Engineer: The target is 9367_t:CDS:1 from Ambispora: MADHSPSSSVAQDHWAATWIPASNGQLSPNAFNYYRQHIGRGDYEGGVHPGFIINQGLHIAFRGKEIILKNYQVLSAKICGSLTSVDQAQDQFKWKAFHGEVRPQFNIPLKAGHEKDGKELYIARIRHGNDGYIYGKAGRHLIEGAAYAFLGKEYRALDYEVLVFQDNE

The starting nanobody, numbered sequentially along its chain, is: QVQLQESGGGLVQAGGSLRLSCKASGIIFGSYAFTWYRQAPGKERELVALIFRSGGTYTVDSVKGRFTISRDNVQNTVYLEMNNLKPEDTAVYYCNAKNLKTREMYWGQGTQVTVSS

A model of the two together, with the target as the first chain:
Amino acid sequence: MADHSPSSSVAQDHWAATWIPASNGQLSPNAFNYYRQHIGRGDYEGGVHPGFIINQGLHIAFRGKEIILKNYQVLSAKICGSLTSVDQAQDQFKWKAFHGEVRPQFNIPLKAGHEKDGKELYIARIRHGNDGYIYGKAGRHLIEGAAYAFLGKEYRALDYEVLVFQDNE
Amino acid sequence: QVQLQESGGGLVQAGGSLRLSCKASGIIFGSYAFTWYRQAPGKERELVALIFRSGGTYTVDSVKGRFTISRDNVQNTVYLEMNNLKPEDTAVYYCNAKNLKTREMYWGQGTQVTVSS
């Protein structure tokens, strides 16, 4: 076995995110933070669905309804190697605009969950109200756009953004 | 002509290992991020692993700890080392090259991996 050991190079840690279990509105120590809002995902009806965490739980959209889950996972920074802060971990990602269903093309969305049948779900954010965002889900199969929870119901948005990997130089 | 040529697939028993290779030609290899996708019959093509130009990697939850993506910038080759293979890993595996700045993208032809119980 030939050993091509680099002299001292430390591999860059580009795995910047992880999912940390939490409950009852609690957050992980290094939760991603976008405009003082937090992203989570939870098991429901055989799938794993992204949404946002507020008050007492995770809010997801499902089959026309807003579902509040007491147990969920928080999108969190994986602090290791050269990644020493939540901001640095978040810099490994960007928000990319889509219309209708997600067509990734040259983008690589973060897989945040799946439908019961395994179809991938991505994290979406939707402009809602005064400079605010609501976080929900999008997918290649969701032809009516992103789905998000608001005031007890599921809504769809044709224009939204998805969290995708960013190739830092 | 840009070509991505996958190899290393085959039939393996559960618990076994395979190493897939994706040899790239006709591109400036260092300018591309590479991904492995897989597609089982009747299912959508799904992301498996990603490696950036800088060497940083991402592996999806279902294969984390079992699969490792790497790249060799001298040989212009991307690898997927697959350990502790399970029948649900059976699929055609595709190499994909993306230049995220120029928005160029290429696909390989795929290599079959079959994991028997």
């Amino acid at each position: 076995m030939a050993d091509h050991s680099p002299s001292s190079s430390v591999a860059q840690d580009h795995w910047a995110a992880t999912w940390i279990p939490a409950s009852n509105g609690q957050l992980s120590p290094n939760a991603f933070n976008y405009y003082r809002q937090h992203i989570g995902r939870g098991d429901y009806e055989g799938g794993v669905h992204p949404g946002f965490i507020i008050n007492q739980g995770l809010h997801i959209a499902f089959r026309g309804k807003e579902i509040i889950l007491k147990n969920y996972q928080v999108l969190s920074a994986k602090i290791c190697g050269s990644l020493t802060s939540v901001d640095q971990a978040q810099d490994q990602f960007k928000w990319k605009a889509f219309h209708g269903e997600v067509r990734p093309q040259f983008n690589i969305p973060l897989k945040a969950g799946h439908e019961k049948d395994g179809k991938e779900l991505y994290i979406a954010r939707i402009r809602h109200g005064n400079d605010g965002y609501i976080y929900g889900k999008a997918g290649r199969h969701l032809i009516e756009g992103a789905a998000y929870a608001f005031l007890g119901k599921e809504y769809r948005a044709l224009d939204y953004e998805v969290l995708v990997f960013q190739d830092n130089e | 002509q840009v070509q991505l040529q996958e190899s290393g697939g085959g039939l393996v028993q559960a618990g076994g290992s395979l190493r897939l290779s994706c040899k790239a030609s006709g591109i400036i290899f260092g300018s591309y991020a590479f991904t492995w996708y897989r597609q089982a019959p009747g299912k959508e093509r799904e992301l498996v692993a990603l490696i950036f130009r800088s060497g940083g990697t991402y592996t999806v939850d279902s294969v984390k700890g079992r699969f490792t993506i790497s790249r060799d910038n001298v040989q212009n080759t991307v690898y997927l080392e697959m350990n502790n293979l399970k029948p649900e890993d059976t699929a055609v595996y595709y190499c994909n090259a993306k230049n995220l700045k120029t928005r160029e993208m290429y696909w390989g032809q795929g290599t079959q991996v079959t994991v028997s119980s």

Analyst: Every structure and every verdict on binding here comes from prediction, not measurement.

Engineer: What does F52W+Y58T+K98M do to the binder?

Analyst: It is computed to be strongly unfavorable. Originally, CDR2's Phe52 rests on target Phe165 and Asp167, and its Tyr58 on target Trp15, Leu110 and Phe165. CDR3's Lys98 lies against target Phe106 and Ile108. The variant has no reliable pose. Removing a ring from that hydrophobic patch may hurt, but the mutations cannot be judged separately.

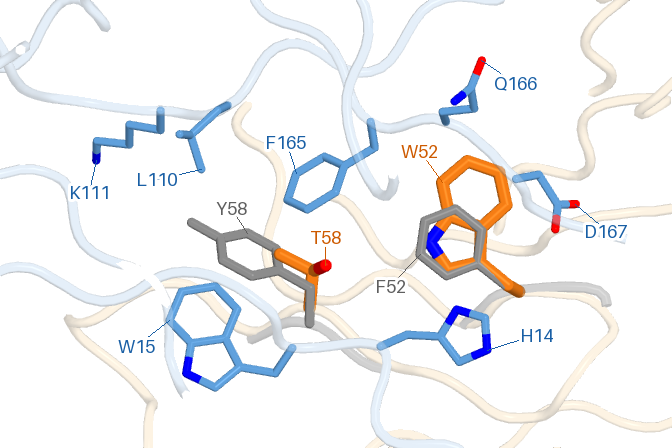
F52W+Y58T overlaid on the earlier pose near target Trp15, Phe165 and Asp167, with old side chains gray, new ones orange and target residues blue. In every panel, a dashed line is a polar contact in that particular model; the text goes by what most predictions agree on, which may be fewer bonds.

Engineer: Back on the starting design, what about R53N+Y58H+L100G?

Analyst: This too is computed to be strongly unfavorable, and its placement is uncertain. Binder Arg53, in CDR2, forms salt bridges with target Asp167 and Glu169, which neutral asparagine cannot do. Histidine offers less hydrophobic surface than binder Tyr58, while CDR3's Leu100 only grazes the target to begin with.

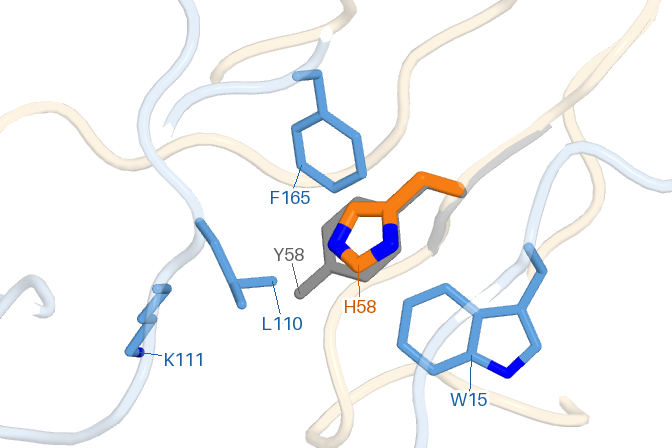
Y58H superimposed on the earlier pose beside target Trp15, Leu110 and Phe165.

Engineer: How does A33L+G56N+R103K fare?

Analyst: It is computed to be favorable and becomes the best design so far. In CDR1, Leu33 reaches target Ile108 and Asp167, where alanine has no lasting contact. CDR2's Asn56 settles against target His14, which glycine only brushes. CDR3's Lys103 keeps arginine's contact with target Phe106, and binder Arg53 gains a hydrogen bond to the target's Asp167 backbone. Filling gaps with larger side chains plausibly helps.

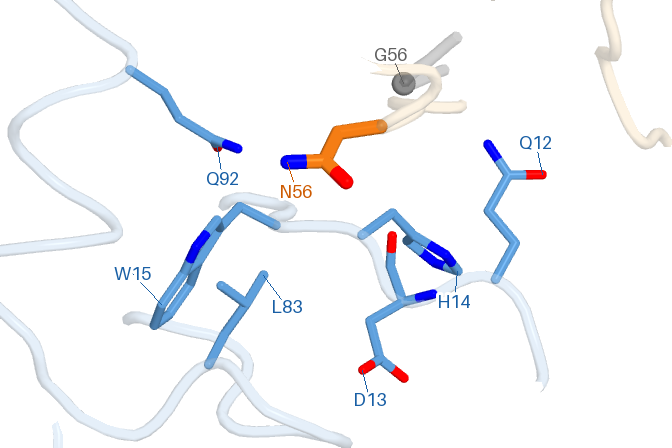
G56N beside target Gln12, His14 and Trp15.

Engineer: From there, what comes of N56G+T57I+K98L?

Analyst: The step is computed to be unfavorable. Binder Gly56 gives up most of the contact with target His14, Ile57 in CDR2 meets target Ala11, and binder Leu98 keeps lysine's partners. Contacts elsewhere are traded, including the loss of binder Arg53's new hydrogen bond. The losses may outweigh the gains.

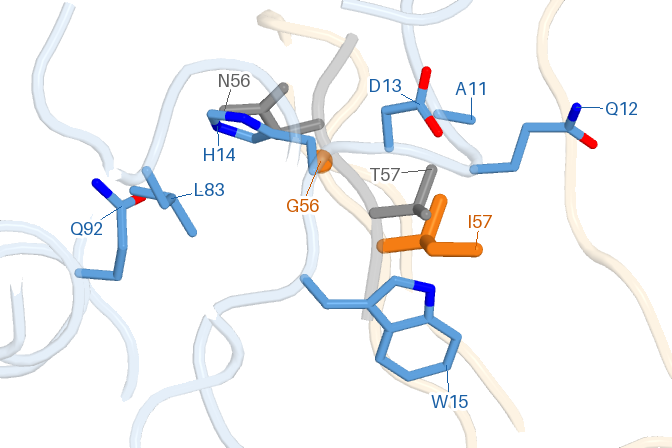
T57I+N56G near target Ala11, Gln12 and His14.

Engineer: And R53K+K98L+K103E+M105N?

Analyst: That combination is computed to be very unfavorable, with no dependable pose. In the best design so far, binder Lys98, Lys103 and Met105 all touch target Phe106, while binder Arg53 bonds to target Asp167. Disturbing both sites together may be too much.

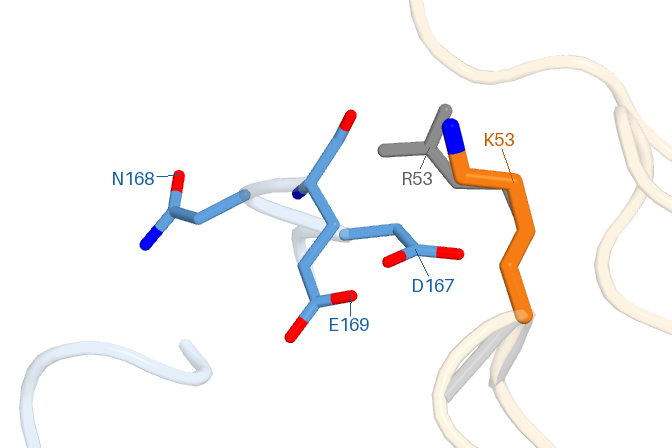
R53K laid over the earlier pose near target Asp167, Asn168 and Glu169.

Engineer: What happens with T57I+K103E+M105A?

Analyst: It is computed to be about neutral and is not kept. Binder Ile57, like threonine, only skims the area around target Trp15. Binder Glu103 and Ala105 still touch target Phe106, though the contact with target Gln105 goes and the pose shifts. A positive charge at binder position 103 therefore seems dispensable.

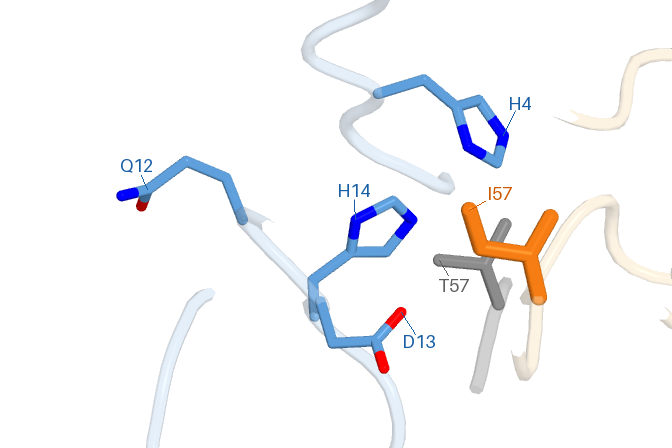
T57I beside target Gln12, Asp13 and His14.

Engineer: Where does S31K+K98L+L100Q land?

Analyst: It is computed to be strongly favorable, giving a new best design so far. Binder Leu100 leans on target Gln166, whereas Gln100 hydrogen-bonds to the backbone of target Phe165 and Asp167. Binder Leu98 offers target Phe106 and Ile108 an uncharged, hydrophobic partner. Neither serine nor lysine at CDR1 position 31 makes steady contact. The new hydrogen bonds are a plausible cause, since K98L also appears in unfavorable steps, but nothing isolates them.

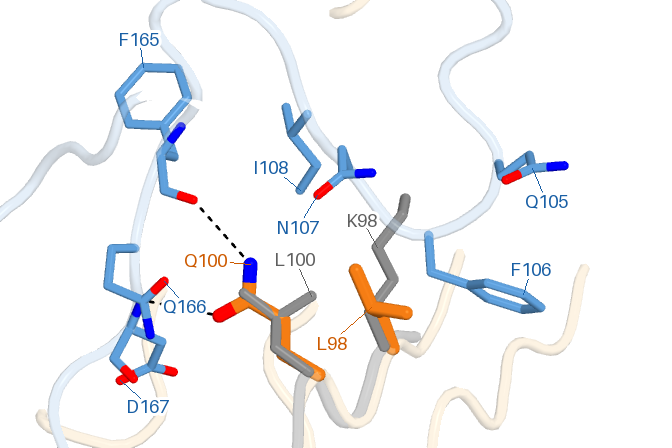
L100Q+K98L among target Phe106, Ile108, Phe165 and Asp167.

Engineer: With those carried forward, what about L33F+L50T+R53K?

Analyst: The result is computed to be strongly unfavorable. CDR2's Leu50 sits against target Ile108 and Phe165, but the smaller, polar threonine scarcely reaches Ile108. Binder Lys53 still touches target Asp167, without arginine's hydrogen bonds or salt bridge. Binder Phe33 adds contact with target Ile108, apparently too little to compensate.

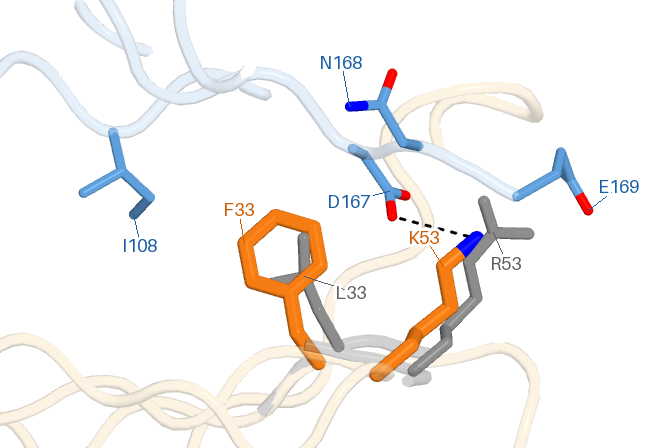
R53K+L33F near target Ile108, Asp167 and Glu169.

Engineer: How does L33Q+R53N+L98I compare?

Analyst: It is computed to be unfavorable by a wide margin and cannot be placed reliably. Binder Leu33 and Arg53 both meet target Asp167 beforehand, so that site changes twice. Isoleucine also branches differently from binder Leu98, which could alter the fit against target Phe106 and Ile108.

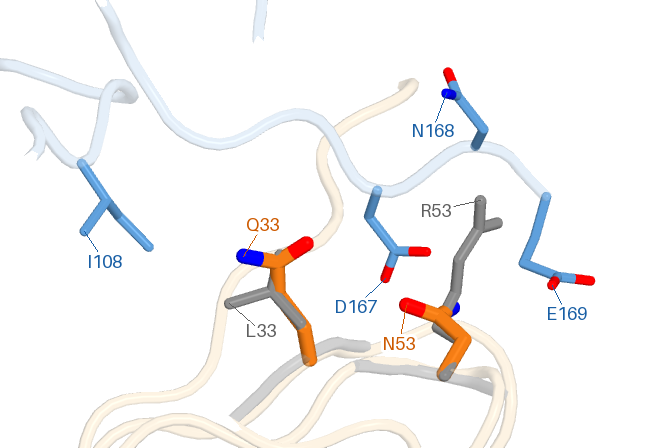
R53N+L33Q overlaid on the earlier pose by target Ile108, Asp167 and Glu169.

Engineer: What does S54P+G55E+T57P do in CDR2?

Analyst: This step is computed to be heavily unfavorable, leaving no trustworthy pose. Binder Ser54 and Gly55 have little target contact, but binder Thr57 hydrogen-bonds to the backbones of target Gln12 and Trp15. Proline lacks a backbone NH, and adding prolines while removing a flexible glycine could distort the loop.

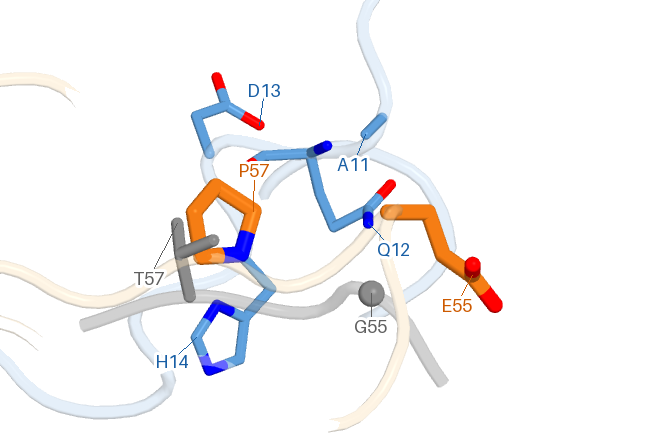
T57P+G55E superimposed on the earlier pose near target Gln12, Asp13 and His14.

Engineer: And S54V+Y58L+K103R?

Analyst: Again the change is computed to be strongly unfavorable, with the pose unresolved. Binder Ser54 has no steady partner, and K103R restores the starting residue. Suspicion therefore falls on removing the binder's Tyr58 ring from target Trp15, Leu110 and Phe165, although valine could also affect the loop.

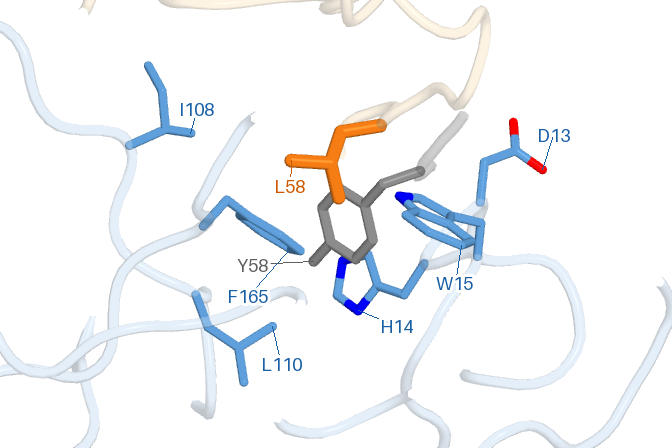
Y58L beside target Trp15, Leu110 and Phe165.

Engineer: What is the effect of T35A+L50M+T57I?

Analyst: It is computed to be roughly neutral, so the best design so far stands. Binder Met50 covers target Ile108 and Phe165 as leucine does, and CDR1's Ala35 loses only a faint touch on target Ile108. Binder Ile57 exchanges threonine's hydrogen bonds for packing against target Gln12, suggesting those bonds are replaceable.

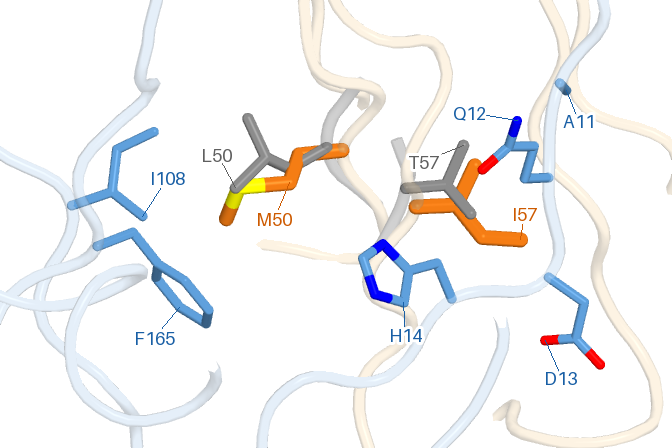
T57I+L50M with target Gln12, Ile108 and Phe165.

Engineer: How about G55N+T57L+L98M?

Analyst: Together they are computed to be very unfavorable, and no convincing pose emerges. Beforehand, binder Gly55 and Thr57 lie by target Gln12, and binder Leu98 against target Phe106 and Ile108. Those contacts don't explain so large a drop.

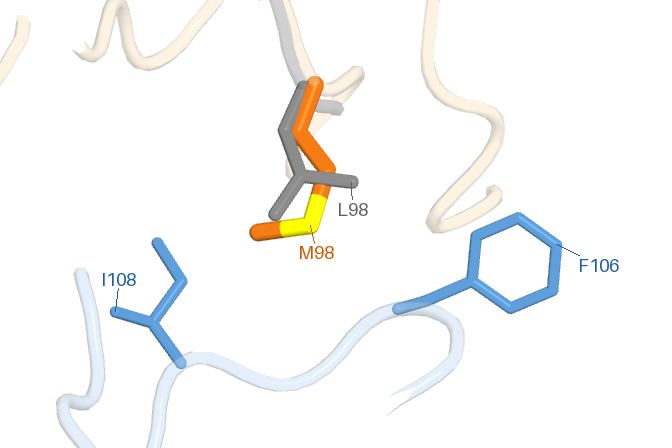
L98M laid over the earlier pose beside target Phe106 and Ile108.

Engineer: What follows from G30S+L50I+R53T+T102E?

Analyst: This set is computed to be favorable and is carried forward. Binder Thr53 gives up arginine's salt bridge and its contact with target Glu169, but hydrogen-bonds to target Asp167 through both backbone and side chain. A short hydroxyl side chain may suit that carboxylate. Binder Ile50 retains target Ile108 and Phe165, and framework Lys64 gains contact with target Trp15. Positions 30 in CDR1 and 102 in CDR3 have no steady contact before or after. No single mutation can take the credit.

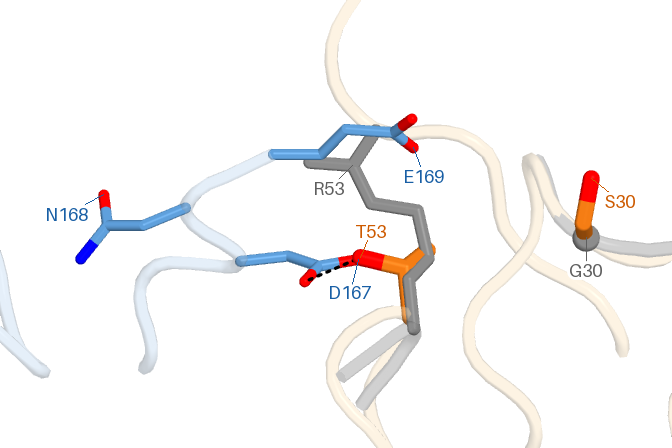
R53T+G30S with target Asp167, Asn168 and Glu169.

Engineer: On that design, what does T53Y+Y58W+K101H give?

Analyst: It is computed to be strongly unfavorable. Binder Tyr53 lies against target Asn168, losing threonine's hydrogen bonds to target Asp167, and binder Phe52 loses Asp167 too. Binder Trp58 adds target Ala17 and Leu110 to its partners, while CDR3's His101 meets target Glu169 more fully than lysine. The pose shifts, so the bulkier rings may gain contact at the cost of fit.

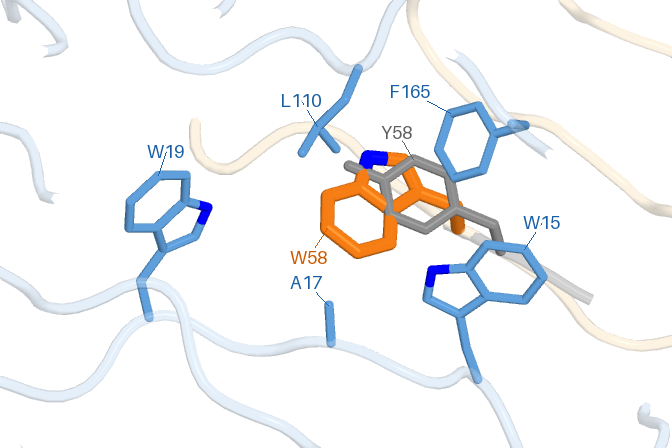
Y58W among target Trp15, Ala17, Leu110 and Phe165.

Engineer: Which design is best overall?

Analyst: The one carrying G30S+S31K+A33L+L50I+R53T+G56N+K98L+L100Q+T102E+R103K. It is computed to be far more favorable than the start, with a confidently predicted interface: QVQLQESGGGLVQAGGSLRLSCKASGIIFSKYLFTWYRQAPGKERELVAIIFTSGNTYTVDSVKGRFTISRDNVQNTVYLEMNNLKPEDTAVYYCNALNQKEKEMYWGQGTQVTVSS

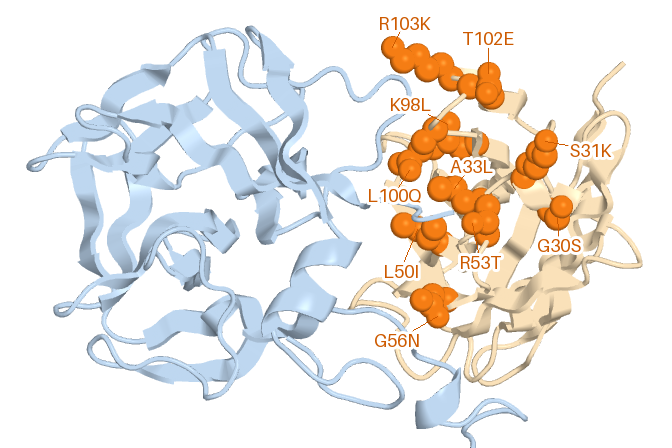
The final complex, with the target pale blue, the binder pale orange and side chains that differ from the start as orange spheres.

Engineer: What does this target want from a binder?

Analyst: The predictions favor hydrophobic cover for target Trp15, Phe106, Ile108 and Phe165. On the binder, that means Tyr58 and Phe52, isoleucine, leucine or methionine at 50, and leucine at 98. Binder positions 103 and 105 also touch target Phe106 but seem more tolerant.

They also favor hydrogen bonds around target Asp167, from threonine or arginine at binder position 53 and glutamine at 100, with Leu33 packed alongside. Binder Asn56 and Thr57 engage target His14 and Gln12, though isoleucine can stand in at 57.

The predictions disfavor every variant that replaces binder Tyr58, as well as those with lysine, asparagine or tyrosine at 53, threonine at 50, methionine or isoleucine at 98, or prolines at 54 and 57. Because the mutations always come in groups, each of these preferences remains an inference.